Mutational analysis of an antibody Fv designed against a bacterial rRNA maturation factor

The target is a bacterial rRNA maturation factor, or a domain of one, and the binder is an antibody Fv.

Target sequence: MIKVLVTKQSNYPVKVPAIKKKLADFFTQKGIVSDAEVTVAIVGEKKMKEIGAKYLKDGKLHNVLSFVAEDVKGKFVYPPDDKIRLGEIIVCYPVAVKESIEEGVLIDERVYELIEHGALHLLGFHHEDQV

Starting design: VH: QVQLVQSGAEVKKPGASVKVSCKASGYTFTKKEMHWVRQAPGQGLEWMGRISPKYGITKYAPRLQDRVTMTRDTSTSTVYMELSSLRSEDTAVYYCARPGDGDPGMDYWGQGTTVTVSS VL: DVVMTQSPLSLPVTLGQPASISCKSSQSLEYYDGRYYLNWFQQRPGQSPRRLIYEVSNRASGVPDRFSGSGSGTDFTLKISRVEAEDVGVYYCMQQVHRPYTFGQGTRLEIK

The site is largely helical and acidic, with Glu99, Glu102, Glu103, Asp108, Glu109 and Glu113 alongside Arg110, Leu114 and His117. Loops contribute Pro13 to Lys15, Asn63, and Gly104 to Leu106. Numbering is sequential along each chain. Binder residues are marked VH or VL, and unmarked residues belong to the target. All structures and mutational effects are inferred from computational predictions rather than measured. Each round modifies the parent sequence, meaning the best design so far, and is compared with it.

1. Modeling suggests that, upon VH Ile57Phe, the binder gains affinity for the target. In CDR-H2, the isoleucine rests against Glu113 alone, whereas the phenylalanine also reaches Leu114 and His117, taking over those contacts from VH Tyr55. The broad aromatic ring probably covers this helical surface more effectively. The mutation enters the parent sequence.

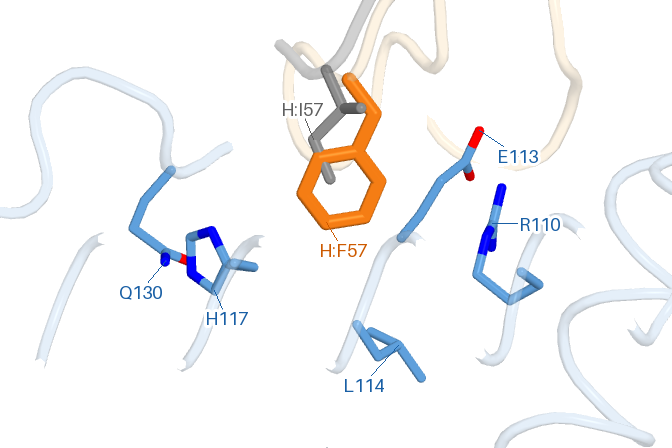
VH Ile57Phe, with the old side chain in gray, the new one in orange, and target residues including Glu113, Leu114 and His117 in blue. Throughout, dashed lines are the polar contacts of just the one model drawn; some don't hold up in repeat predictions, and the text doesn't count them.

2. In the model, VH Phe57Leu renders the binder far less sticky toward the target. The ring that spans Glu113, Leu114 and His117 is removed, and the variant cannot be placed reliably, so its contacts are unknown. Since both leucine and isoleucine fall short of phenylalanine, hydrophobicity alone appears insufficient here. The parent sequence is kept.

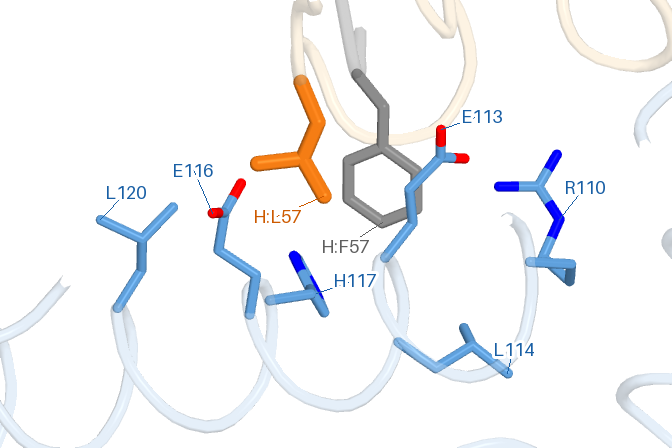
VH Phe57Leu, with target Arg110, Glu113, Leu114 and His117.

3. For the binder in complex with the target, VH Lys54Arg + VL Tyr32Arg is predicted to be an affinity-enhancing change. VH Arg54 preserves the lysine's salt bridges to Glu99 and Glu103 and packs against Glu99 instead of Val131. In CDR-L1, VL Tyr32 lies against Lys15 and Asp108. The arginine replacing it leaves Lys15, forms a salt bridge with Asp108, and hydrogen-bonds to Tyr93 and the Pro13 backbone. Guanidinium groups plausibly suit these acidic patches, although the two contributions cannot be separated in this round. Both mutations are carried forward.

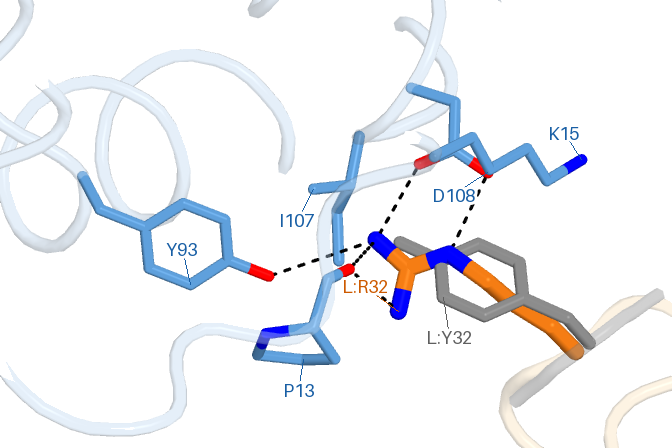
VL Tyr32Arg, with target Pro13, Lys15, Tyr93 and Asp108.

4. With VH Arg50Pro + VH Arg54Tyr, predicted binding goes down sharply. The proline gives up salt bridges to Glu109 and Glu113 and makes no lasting contact. The tyrosine gives up those to Glu99 and Glu103 and only grazes His127 and Gln130. The bridge between VH Glu33 and Arg110 also disappears. Lost charge pairing is the likely cause, and proline may additionally strain the backbone. Neither mutation is retained.

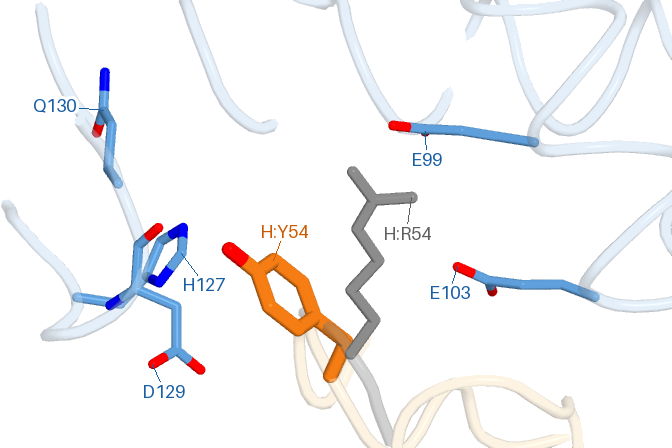
VH Arg54Tyr, with target Glu99, Glu103, His127 and Gln130.

5. Modeling suggests that, upon VH Phe57Ile + VL Arg32Tyr, the binder loses affinity. Both mutations restore starting residues. VH Ile57 touches Glu113 but misses Leu114 and His117. VL Tyr32 keeps the hydrogen bond to the Pro13 backbone and adds contact with Lys15, but lacks the Asp108 salt bridge and the Tyr93 hydrogen bond. The result agrees with rounds 1 and 3, and the parent sequence stands.

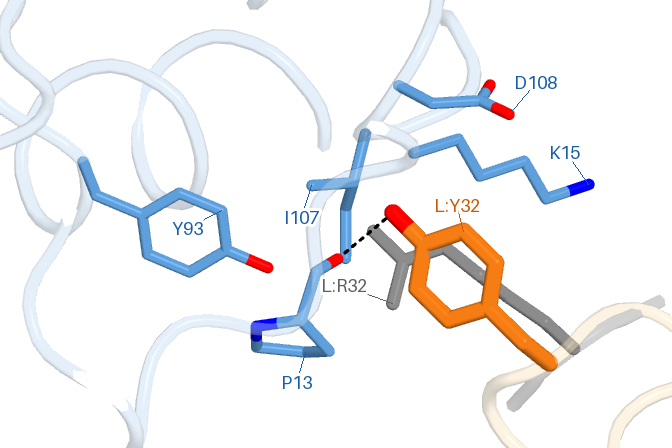
VL Arg32Tyr, with target Pro13, Lys15, Tyr93 and Asp108.

6. As modeled, VH Arg54His + VH Asp103Thr makes the binder much less sticky toward the target. Histidine, shorter than arginine and mostly neutral, replaces the salt bridges to Glu99 and Glu103 with a marginal contact to Glu103. In CDR-H3, VH position 103 only brushes Gly104 with either side chain. The contacts point toward the lost arginine, though an effect of threonine on the loop cannot be excluded. Both mutations are discarded.

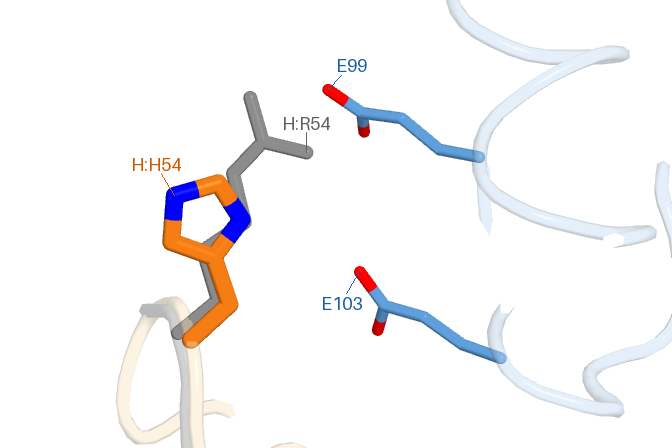
VH Arg54His, with target Glu99 and Glu103.

7. In the predicted complex, VH Lys32Arg + VL Arg32Tyr is a strongly affinity-reducing change. In CDR-H1, VH Arg32 reproduces the lysine's hydrogen bond to the Glu102 backbone and its packing against Glu103. VL Tyr32 again forfeits the Asp108 salt bridge and the Tyr93 hydrogen bond. These losses may contribute, but the contacts do not explain why the decline is larger than in round 5. The parent sequence is unchanged.

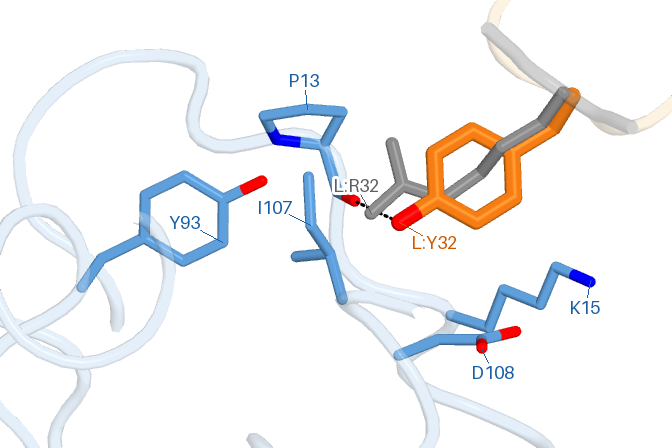
VL Arg32Tyr beside target Pro13, Tyr93, Ile107 and Asp108.

8. What happens to predicted binding with VH Asp103Pro is that it goes down. The aspartate makes only glancing contact with Gly104, and the proline has no consistent partner. Elsewhere, VH Arg54 loses its packing against Glu99, and VL Arg32 its hydrogen bond to Tyr93. The effect may therefore be indirect, perhaps arising from the shape of CDR-H3. The aspartate stays.

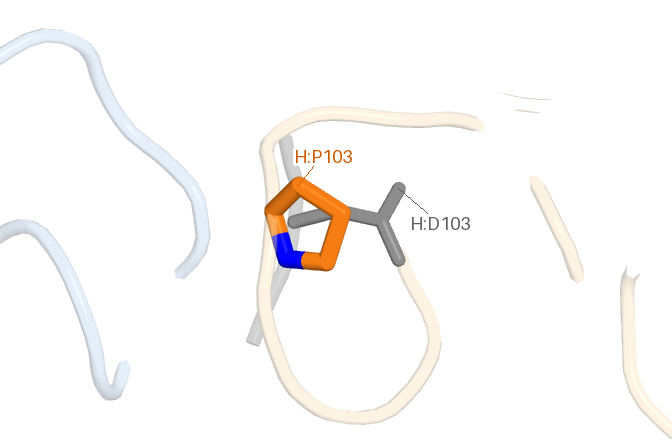
VH Asp103Pro, with no target residue near enough to be drawn.

9. Modeling suggests that, upon VH Tyr55Gln + VL Arg99Thr, the binder gains affinity. VH Gln55 retains the hydrogen bond to Asn63 but drops the tyrosine's contacts with Glu99, Arg110 and Val131, while VH Phe57 now meets Arg110. In CDR-L3, VL Thr99 surrenders a salt bridge to Glu109 but removes a positive charge near Lys22, and VL Tyr101 now hydrogen-bonds to and packs against Glu109. The smaller side chains may let their neighbors settle better, and reduced repulsion may help, but neither mutation is tested alone. Both join the parent sequence.

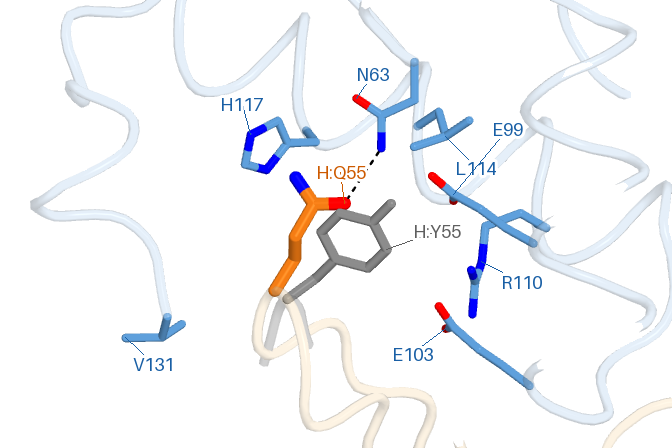
VH Tyr55Gln, with target Asn63, Glu99, Arg110 and Val131.

10. In the model, VH Gln55Leu + VL Arg32Phe leaves the binder less sticky toward the target. VH Leu55 loses the Asn63 hydrogen bond and leans on Arg110, which no longer contacts VH Ser52 or VH Phe57. VL Phe32 lies against Pro13, Lys15, Ile107 and Asp108, without the arginine's salt bridge or backbone hydrogen bond. The added nonpolar contact apparently fails to repay these losses, and the variant is set aside.

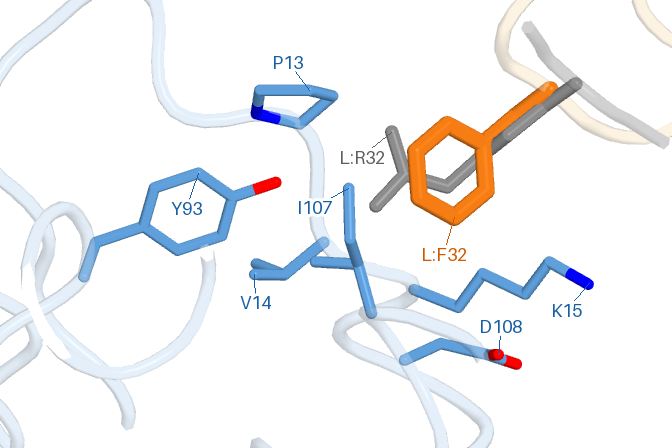
VL Arg32Phe, with target Pro13, Lys15, Ile107 and Asp108.

11. For the complex, VH Glu33Arg + VH Phe57Leu is computed to be a strongly affinity-reducing change. VH Arg33 gains salt bridges to Glu103 and Glu113, but puts a positive charge beside Arg110, the glutamate's former partner. VH Leu57 keeps Glu113 and His117 while losing Arg110 and Leu114. Because this leucine is damaging by itself in round 2, the effect of the charge reversal remains uncertain. Neither mutation is adopted.

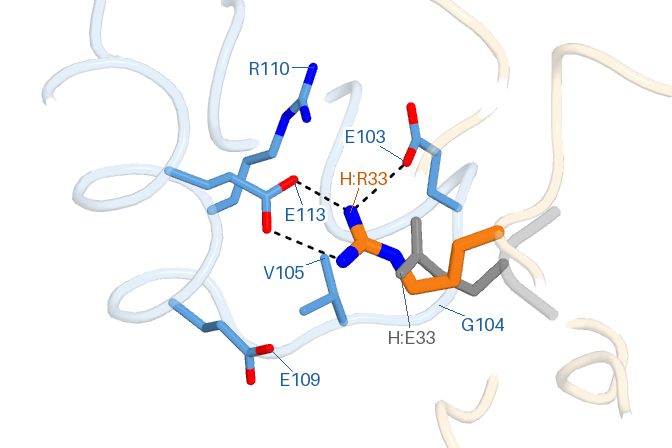
VH Glu33Arg, with target Glu103, Val105, Arg110 and Glu113.

12. With VH Glu33Thr + VH Arg50Ile, computed binding falls steeply. VH Thr33 preserves backbone hydrogen bonding to Glu103 and packing against Glu103 and Val105, but cannot form the Arg110 salt bridge. VH Ile50 skims Val105 where the arginine bridges Glu109 and Glu113. A new bridge from VH Lys59 to Glu109 comes with a like charge nearby, Lys22, and seems a poor substitute for the original network. The parent sequence is retained.

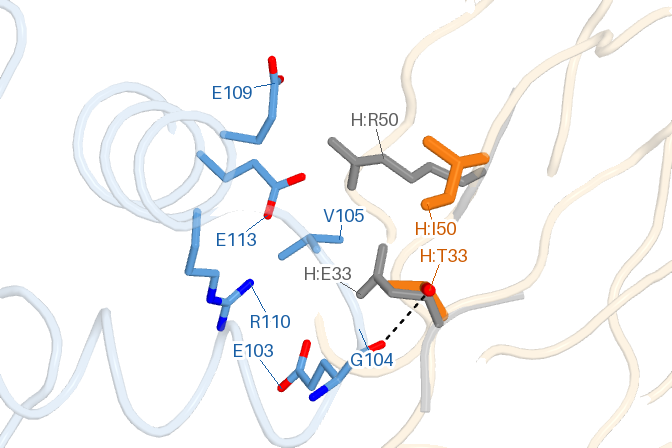
VH Glu33Thr + VH Arg50Ile, with target Glu103, Val105, Glu109, Arg110 and Glu113.

13. Modeling suggests that, upon VH Ser52Asp + VL Tyr31Asp, the binder loses a great deal of affinity. In the parent sequence, VH Ser52 hydrogen-bonds to Arg110, while VL Tyr31 covers Leu106 and Asp108 and hydrogen-bonds to the latter's side chain and backbone. The variant has no trustworthy binding geometry. Repulsion from the acidic site and loss of the tyrosine ring are thus plausible but tentative explanations. Both mutations are dropped.

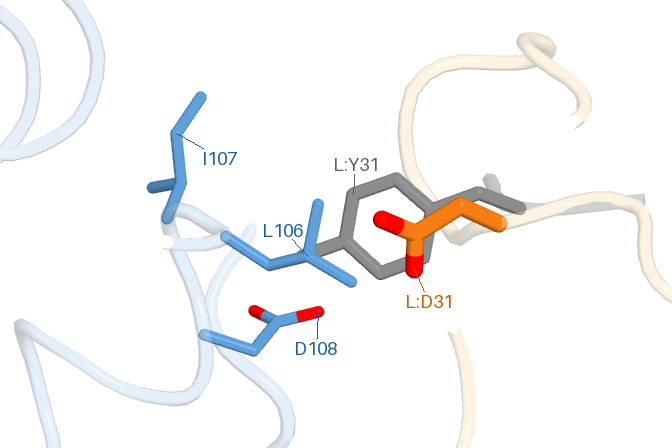
VL Tyr31Asp, overlaid on the pose of the parent sequence, with target Leu106, Ile107 and Asp108.

14. VH Gln55Tyr + VL Arg32Trp is predicted to render the binder less sticky toward the target. VH Tyr55 keeps the Asn63 hydrogen bond and regains Glu99 and Arg110, but VH Ser52 and VH Phe57 both lose Arg110, as in round 10. Bulky hydrophobic groups at VH position 55 may compete with these neighbors. VL Trp32 packs broadly and hydrogen-bonds to Asp108, yet offers it no opposite charge. Either mutation could be responsible, and neither is kept.

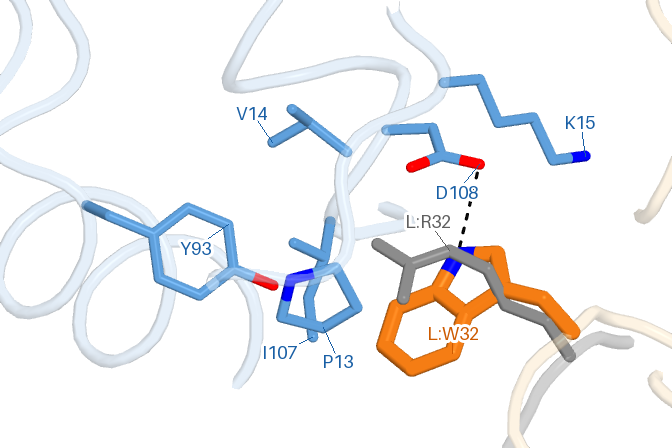
VL Arg32Trp, with target Pro13, Lys15, Ile107 and Asp108.

15. VH Arg54Asn + VH Phe57Gln is predicted to be a strongly affinity-reducing change. It removes both the charge paired with Glu99 and Glu103 and the ring that covers Arg110, Glu113, Leu114 and His117. No dependable complex emerges, so the new contacts cannot be described, but neutral amides probably fill neither role. The parent sequence stands.

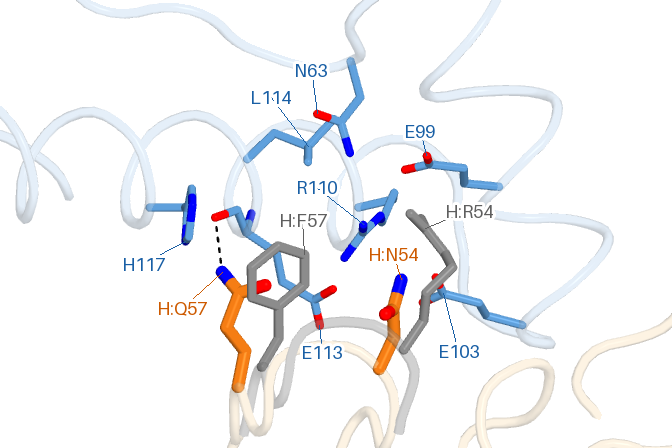
VH Arg54Asn + VH Phe57Gln, with target Glu99, Glu103, Arg110, Glu113, Leu114 and His117.

16. With VH Thr30Leu + VL Tyr101Thr, predicted binding goes down. VH position 30 scarcely reaches Glu103 with either residue. VL Tyr101 hydrogen-bonds to and packs against Glu109, whereas the threonine makes no stable contact. Its hydroxyl is probably too close to the backbone to span the gap, although the VH mutation may also contribute. Neither is carried forward.

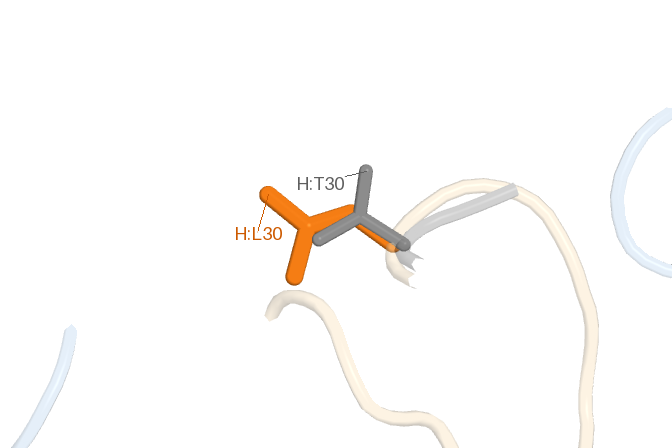
VH Thr30Leu, with no target residue close enough to appear.

The best design overall comes from round 9 and carries VH Lys54Arg + VH Tyr55Gln + VH Ile57Phe + VL Tyr32Arg + VL Arg99Thr. Its interface is modeled with confidence, and it is predicted to bind far better than the starting design.

Final design: VH: QVQLVQSGAEVKKPGASVKVSCKASGYTFTKKEMHWVRQAPGQGLEWMGRISPRQGFTKYAPRLQDRVTMTRDTSTSTVYMELSSLRSEDTAVYYCARPGDGDPGMDYWGQGTTVTVSS VL: DVVMTQSPLSLPVTLGQPASISCKSSQSLEYRDGRYYLNWFQQRPGQSPRRLIYEVSNRASGVPDRFSGSGSGTDFTLKISRVEAEDVGVYYCMQQVHTPYTFGQGTRLEIK

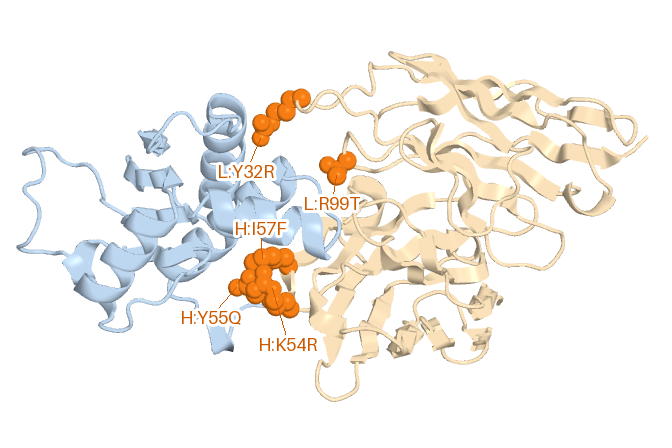
The final complex, with the target in pale blue, the binder in pale orange, and side chains that differ from the start as orange spheres.

The predictions favor a binder that matches this target's charges locally: VH Arg50 against Glu109 and Glu113, VH Arg54 against Glu99 and Glu103, VL Arg32 against Asp108, and VH Glu33 against Arg110. The clearest single preference is for phenylalanine over an aliphatic residue at VH position 57, lying along the helix from Arg110 to His117. The favored design also keeps VL Tyr31 and VL Tyr101, which combine packing with hydrogen bonds to Asp108 and Glu109. It pairs these with modest polar side chains, namely VH Ser52 at Arg110, VH Gln55 at Asn63, and VL Thr99 near Glu109.

The predictions disfavor neutral replacements for the three arginines, aspartates at VH position 52 and VL position 31 together, and proline at VH position 103. Apart from the choice of residue at VH position 57 and that proline, these preferences rest on paired mutations and are best read as support for the combination.